The nanobody covers a largely helical surface of a VapC family toxin from a type II toxin-antitoxin system of a Gemmatimonadota bacterium. Charged and hydrophobic side chains share this surface, which also takes in some loop and strand.

Target sequence: MNMVIDTSAIIASVMRGPERDALAEAASGHVLIAPGFVRWEVCQALSVMIRQKGIDVVEARRGMEILDNIPLRYVDVDMEQVLSIASRMKGVAADAFLLETAVRYNAPLLTLDRSLGRAAESLGIDVVRMGNQGG

Starting nanobody: QVQLQESGGGLVQAGGSLRLSCAASGSTFSINVADWDRQAPGKQRELVATITSRGIADYADSVKGRFTISRDNAKNTVYLQMNSLKPEDTAVYYCNALIRTGGPLGRYYWGQGTQVTVSS

In silico complex, binder last:
């Protein structure tokens, strides 16, 4: 029922990328949740894409407007549990927030980030497999 | 099945105006975000204007001040008013919309395009 969505999947969804239809299909029938920092991380990633001339500012603002219209529930995380997960995974601290959210809500993870996906699998979190890549 | 239909394109002299319409039809839904893109011969497609369900509009610099995007939510229709047209505005204009019909992310729908030709 709940599904955790990370920054990588959100960006692909809002920027009209080739993964968009597969992501829409994978999210169908779920309530999307994410820790609150994910909104900030999306904006930061779009800013980098502008500086690297991969998109222009109109396209980036459009992406943020789309994000703000997604029925996405931003949830609090258990910081003690986040630190516990981070201490065991020895990975990027931001990943621990997403992993804690997925554990807390017993929810699968929708991500295009392979490293986060592998970390999720090592914790027994279901990682949503994307369907057709060609579409 | 959702379908987008553009209309209002044509031939116009420089300095003139055109109003493009994009009507969405099919099952009960609302347009979340709508765009107008254009593609001139030999050029890449570019985002011209976008409007959200709340009416927040944004424009490419090349058309700002001359083009106005608007929407009529009751009719599921999006408009592009194009004033002070220039020959460089000559392109196929595509209506695109993000529409939620059965999921939180929705699906992106594309129109067939309508030709706008601005003669000097």
């Amino acid at each position: 029922m709940n599904m955790v969505i990370d920054t990588s999947a959100i960006i692909a969804s809002v920027m009209r990328g080739p993964e968009r239809d597969a992501l829409a299909e994978a999210a169908s029938g779920h309530v999307l949740i994410a820790p609150g920092f994910v909104r900030w991380e999306v904006c930061q990633a779009l800013s980098v894409m502008i500086r690297q001339k991969g998109i222009d500012v109109v396209e980036a603002r459009r992406g943020m407007e789309i994000l703000d219209n997604i029925p996405l529930r931003y949830v609090d995380v258990d910081m003690e549990q986040v630190l516990s997960i981070a201490s065991r995974m020895k990975g990027v601290a931001a990943d621990a927030f997403l992993l804690e959210t997925a554990v807390r809500y017993n929810a699968p993870l929708l991500t295009l980030d392979r490293s986060l996906g592998r970390a999720a699998e090592s914790l027994g979190i279901d990682v949503v497999r994307m369907g057709n890549q060609g579409g | 099945q959702v379908q987008l239909q553009e209309s209002g394109g044509g031939l116009v002299q420089a300095g003139g105006s055109l109003r493009l319409s994009c009507a969405a039809s099919g099952s009960t839904f609302s347009i979340n975000v709508a765009d107008w893109d254009r593609q001139a011969p030999g050029k890449q497609r570019e985002l011209v204007a976008t409007i959200t369900s709340r009416g927040i509009a944004d424009y490419a610099d090349s058309v700002k001040g001359r083009f106005t995007i608007s929407r009529d939510n009751a009719k599921n229709t999006v408009y592009l008013q194009m004033n002070s047209l220039k020959p460089e505005d000559t392109a196929v204009y595509y209506c695109n919309a993000l529409i939620r019909t059965g999921g939180p992310l929705g699906r992106y729908y594309w129109g067939q395009g309508t030709q706008v030709t601005v003669s000097s």

Structures and binding changes alike are computed, not measured, and come from a prediction model's view of each variant's interface. Numbering is sequential along each chain, with no antibody scheme. Substitutions are always in the binder, and each step is compared with the running best, initially the starting design.

Problem: In CDR3, Gly103 grazes target Ser28, while Tyr108 lies against target Arg16, Arg20 and Arg62, hydrogen-bonding to the last. What do G103Y and Y108R do?

Solution: The pair is predicted to be damaging and is dropped. Tyr103 meets target Glu25 and Ser28, but Arg108 brings positive charge close to Arg16 and Arg62. Repulsion is a plausible cause, though neither substitution is tested alone.

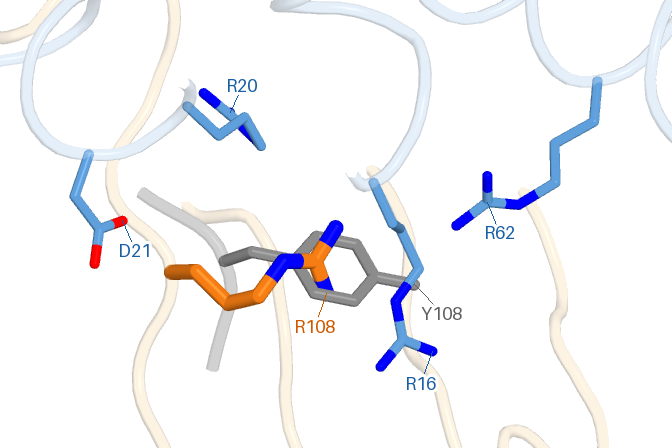
Y108R near target Arg16, Arg20, Asp21 and Arg62, with the old side chain gray, the new one orange and target residues blue. Throughout, dashed lines are the polar contacts of just the one model drawn; the discussion ignores those that don't recur across predictions.

Problem: Asp35 in CDR1 forms salt bridges with target Arg16 and Arg62. How does D35L fare?

Solution: It is predicted to be strongly deleterious. Leu35 hardly reaches either arginine, and binder Tyr108 loses its hold on Arg62. A bulky, nonpolar side chain probably suits this charged spot poorly.

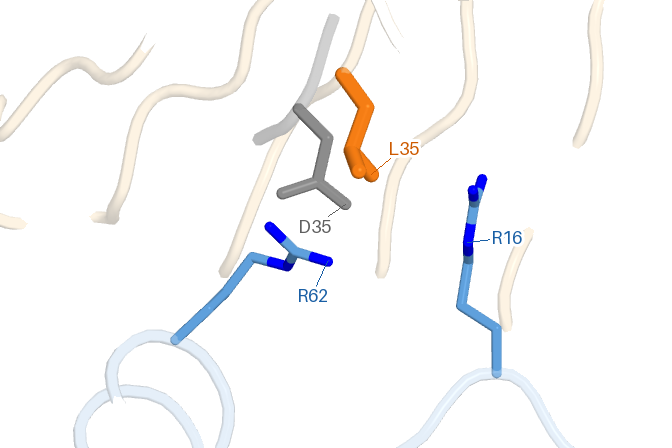
D35L beside target Arg16 and Arg62.

Problem: Val33 in CDR1 and Leu98 in CDR3 rest on target Ile66. Arg100, also in CDR3, touches target Pro71 and hydrogen-bonds to the backbone of Asn69. What follows from V33I, L98H and R100I?

Solution: Together they are predicted to be advantageous, giving a new running best. Ile33 spans target Arg62, Glu65 and Ile66, His98 stays on Ile66, and Ile100 only brushes Asn69 and Ile70. Binder Asn32 gains a hydrogen bond to Asn69 as Ser53 loses one. Broader coverage of the helix may help, but the credit cannot be divided.

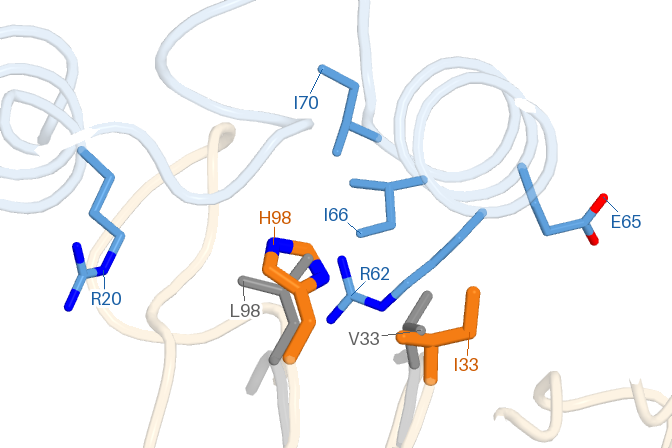
V33I and L98H with target Arg20, Arg62, Glu65, Ile66 and Ile70.

Problem: Binder Asn32 hydrogen-bonds to target Asn69, Asp35 pairs with Arg16 and Arg62, and Ile100 skims Asn69 and Ile70. What about N32D, D35F and I100V?

Solution: This step is predicted to be severely damaging. The model cannot place the binder reliably, so there are no new contacts to read. Phe35 may repeat the trouble with leucine, although the other substitutions could contribute.

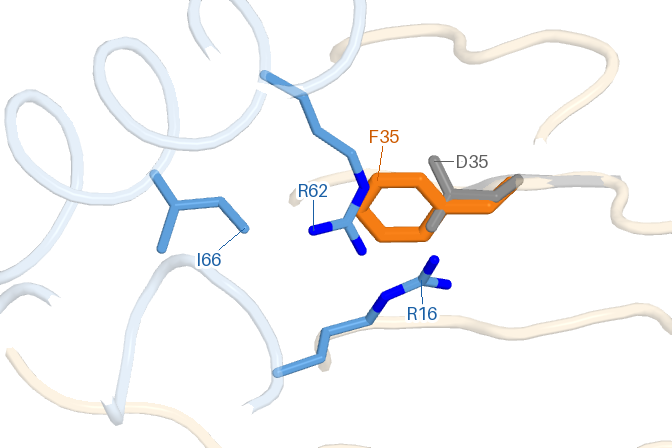
D35F, laid onto the earlier design's pose, with target Arg16, Arg62 and Ile66.

Problem: Asp35 still bridges the target's two arginines. In CDR3, Asn96 hydrogen-bonds to target Arg16, and Pro104 sits against Ala27, Leu32 and Pro71. How do D35Q, N96W and P104V turn out?

Solution: The combination is predicted to be highly deleterious, with no dependable binding arrangement. Crowding near Arg16 and loss of proline's loop constraint are both possible causes.

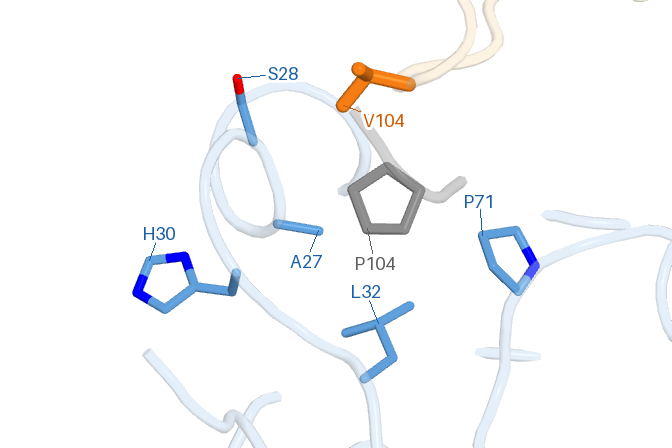
P104V, laid onto the earlier design's pose, near target Ala27, Leu32 and Pro71.

Problem: What happens when D35S alone replaces the aspartate that pairs with target Arg16 and Arg62?

Solution: Serine is predicted to be beneficial, and this becomes the running best. It scarcely touches either arginine, but binder Leu47 and Thr50 now settle against Arg62. The salt bridges at 35 thus look dispensable. A small polar residue may leave Arg62 room to nestle into the binder, which leucine would not.

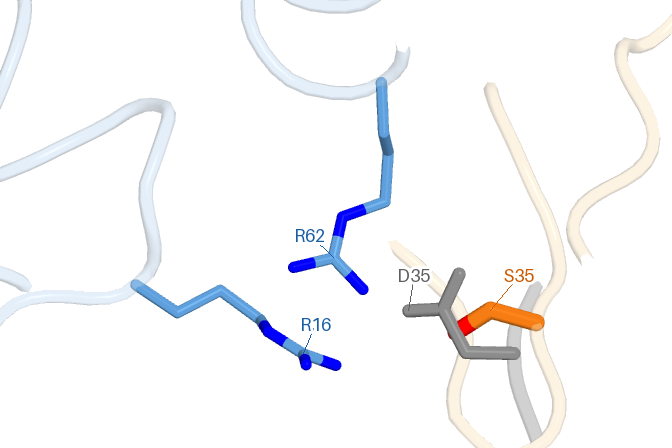
D35S beside target Arg16 and Arg62.

Problem: Neither Phe29 nor Ile31 in CDR1 makes lasting contact with the target. What is the effect of F29S and I31K?

Solution: The pair is predicted to be advantageous and joins the running best. Ser29 stays clear of the target, while Lys31 lies against Asn69. Binder Ile100 also closes on Asn69, Leu105 regains contact with Ile70, and Ser35 hydrogen-bonds to Arg62. A subtle reseating of the loops could explain the gain, with either substitution responsible.

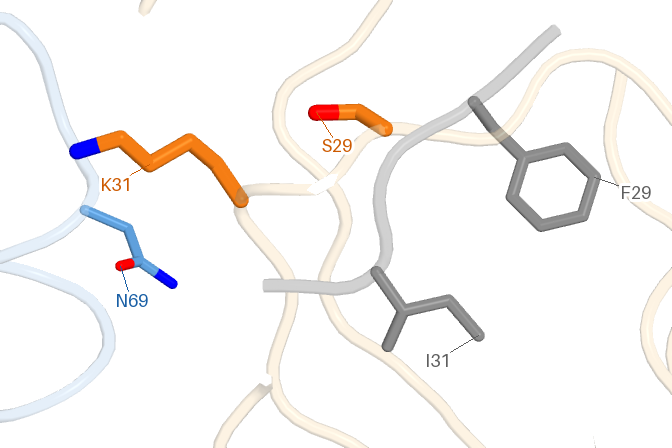
I31K and F29S with target Asn69, the old binder laid onto the new pose.

Problem: Binder Ile33 covers target Arg62, Glu65 and Ile66, and Ser35 bonds to Arg62. Leu105 in CDR3 sits among target Ile5, Leu23, Ala24, Ala27, Leu32 and Ile70. What do I33E, S35R and L105W bring?

Solution: They are predicted to be very damaging, and no trustworthy pose emerges. Each is suspect: Glu33 could face Glu65, Arg35 could repel the target's arginines, and Trp105 could overfill the hydrophobic pocket.

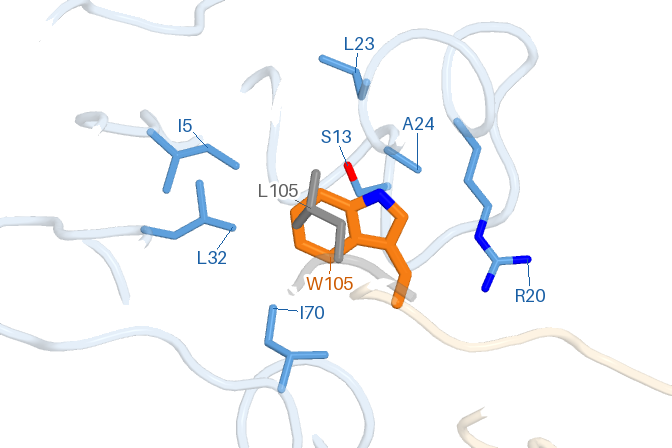
L105W among target Ile5, Leu23, Ala24, Leu32 and Ile70.

Problem: Arg107 in CDR3 leans on target Ala24. How does R107K compare?

Solution: It is predicted to be neutral, so the running best stands. Lys107 keeps the charge but has no persistent contact, suggesting that the touch on Ala24 matters little.

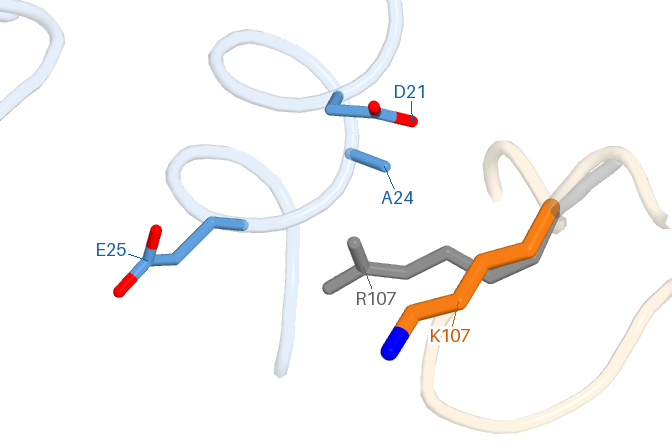
R107K near target Asp21, Ala24 and Glu25.

Problem: Binder Tyr108 now hydrogen-bonds to the backbone of target Ser13 and Val14 and lies against Ser13, Arg16, Arg20 and Ile66. What does Y108F do?

Solution: The substitution is predicted to be tolerated, with no real change, and is not kept. Phe108 lacks the hydrogen bonds but contacts target Val14, Arg16, Arg20 and Ile66. The ring, which can lie against arginine side chains, seems to matter more than the hydroxyl.

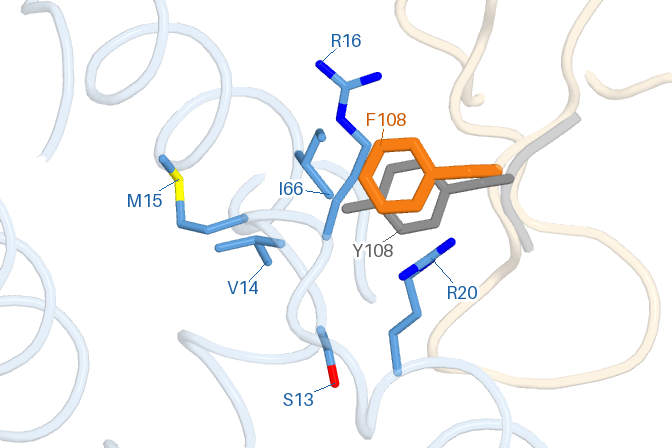
Y108F with target Ser13, Val14, Arg16, Arg20 and Ile66.

Problem: In CDR3, Pro104 rests on target Ala27, Leu32 and Pro71, Leu105 fills the adjoining pocket, and Gly106 grazes Ala24. What comes of P104A, L105I and G106F?

Solution: The set is predicted to be strongly deleterious, leaving the binder's placement uncertain. Exchanging proline and glycine may reshape the loop, and isoleucine branches closer to the backbone than leucine, so it may fit differently. Their effects cannot be separated.

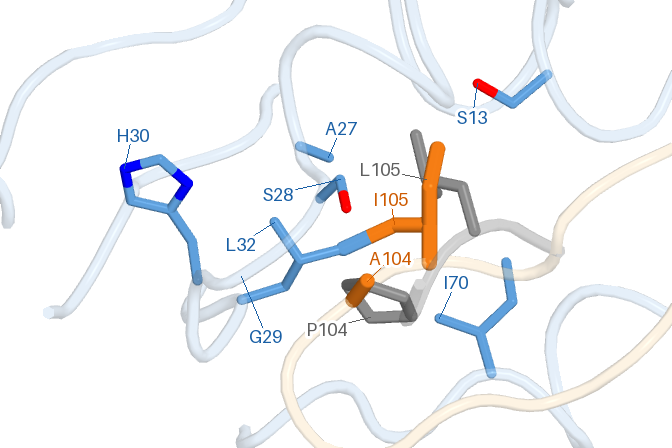
L105I and P104A near target Ala27, Leu32 and Ile70.

Problem: Binder Ser35 bonds to target Arg62, Tyr59 in CDR2 skims Val58 and Arg61, and Ile100 contacts Asn69 and Ile70. How do S35E, Y59T and I100P fare?

Solution: This step is predicted to be damaging. Glu35 restores salt bridges to target Arg16 and Arg62, yet Pro100 hardly meets Asn69 and Thr59 only brushes Val58. Lost packing at 100 or added bulk at 35 may outweigh the charge pairing.

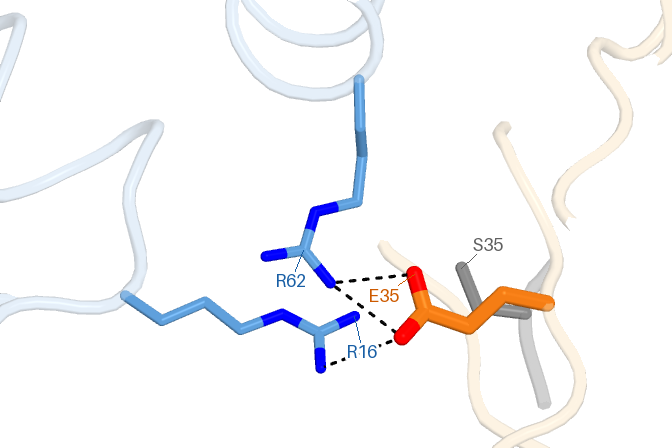
S35E beside target Arg16 and Arg62.

Problem: Binder Tyr59 lies just within reach of target Val58 and Arg61. What does Y59D do alone?

Solution: The result is predicted to be neutral, and tyrosine stays. Asp59 is equally marginal to the interface, which probably explains why so different a side chain changes so little.

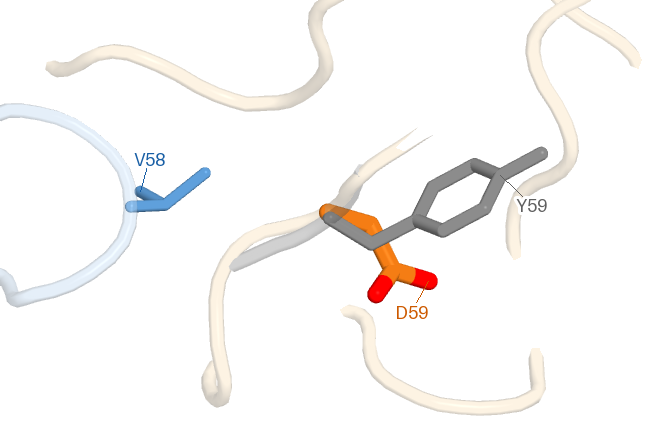
Y59D near target Val58.

Problem: Binder Ile33 rests on target Arg62, Glu65 and Ile66, while Gly103 grazes Ser28. What about I33L with G103S?

Solution: Both together are predicted to be tolerated, leaving the running best in place. Leu33 keeps the same partners. Ser103 meets target Ala24 and Ser28 and hydrogen-bonds to the Ala24 backbone, while binder Asp37 gains a salt bridge to Arg62. The contacts do not explain the lack of gain.

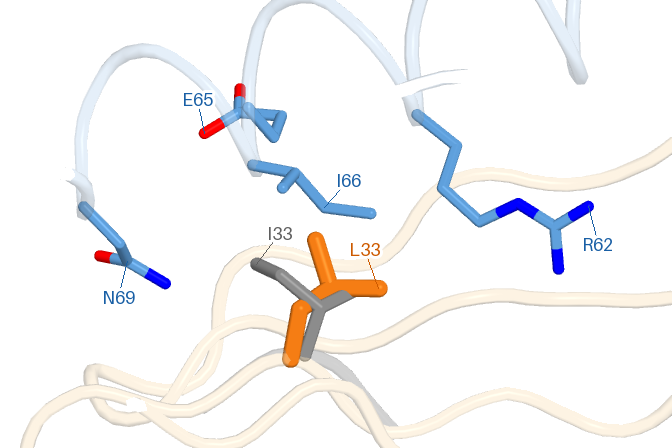
I33L with target Arg62, Glu65, Ile66 and Asn69.

Problem: Binder Ser35 bonds to target Arg62, Pro104 sits on Ala27, Leu32 and Pro71, and Tyr108 lies between Ser13, Arg16, Arg20 and Ile66. What follows from S35E, P104W and Y108W?

Solution: The trio is predicted to be severely deleterious. Glu35 again pairs with target Arg16 and Arg62, and Trp108 remains well engaged, but Trp104 makes only glancing contact with Leu32, Ile70 and Pro71. Losing proline's snug fit is a reasonable suspect, though unproven.

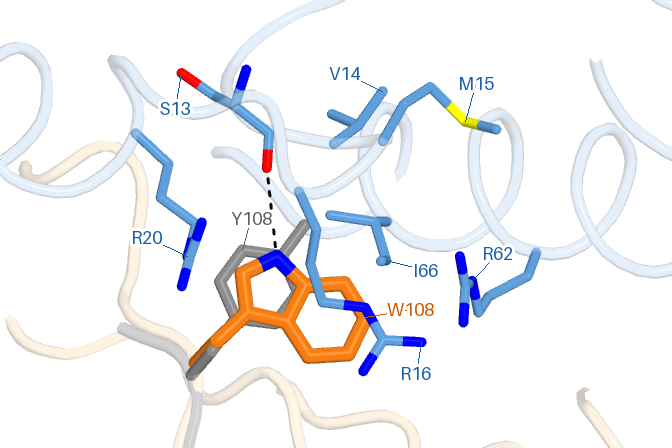
Y108W with target Ser13, Arg16, Arg20, Arg62 and Ile66.

Problem: Binder Asn96 hydrogen-bonds to target Arg16, and Gly106 lightly touches Ala24. How do N96L and G106A turn out?

Solution: They are predicted to be highly damaging, with no reliable pose. Leucine cannot make asparagine's side-chain hydrogen bond, and alanine may hinder a backbone turn that glycine allows. Either could be responsible.

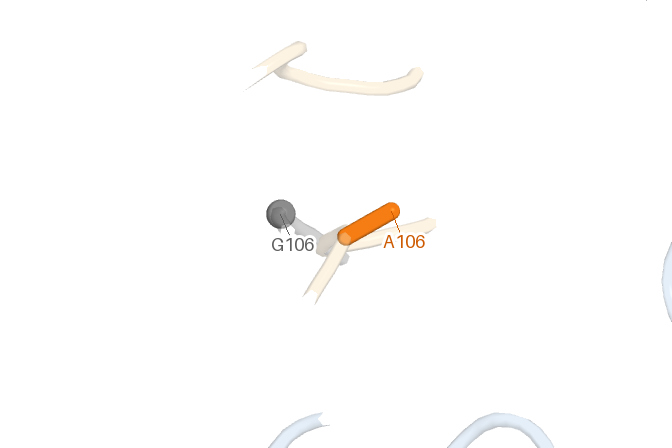
G106A, laid onto the earlier design's pose, with no target residue close enough to draw.

The overall best carries F29S, I31K, V33I, D35S, L98H and R100I. It is predicted to bind far better than the starting design, with a confidently modelled interface.

Final nanobody: QVQLQESGGGLVQAGGSLRLSCAASGSTSSKNIASWDRQAPGKQRELVATITSRGIADYADSVKGRFTISRDNAKNTVYLQMNSLKPEDTAVYYCNAHIITGGPLGRYYWGQGTQVTVSS

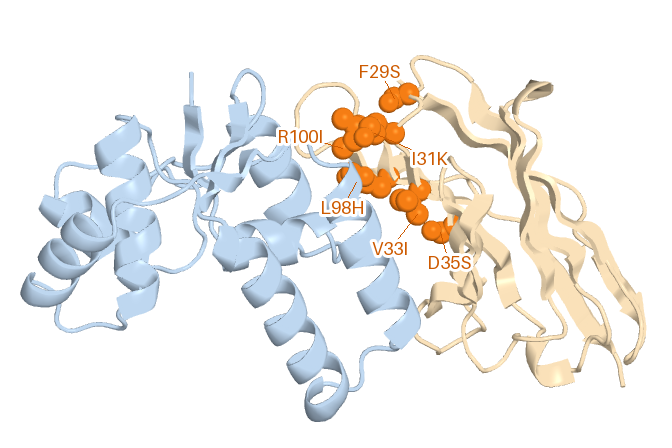
The whole final complex, with the target pale blue, the binder pale orange and side chains that differ from the start as orange spheres.

The predictions favor a CDR3 that seats Leu105 in the target's hydrophobic pocket around Leu23, Leu32 and Ile70, flanked by Pro104 and Gly106. Every variant altering these binder residues fares much worse, though always with other substitutions present. Along the target helix from Arg62 to Asn69, they favor isoleucine or leucine at binder position 33, with Lys31, His98 and Ile100 alongside.

Around the target's Arg16, Arg20 and Arg62, the preferred binder has tyrosine or phenylalanine at 108 and a small polar serine at 35, while Asp37 and Asn96 supply polar partners for Arg16. Positions 59 and 107 appear more forgiving. The predictions argue against bulky hydrophobic residues at 35, added positive charge facing the arginines, and remodelling the CDR3 tip. Extra salt bridges, even to this arginine-rich patch, are no guarantee of better predicted binding.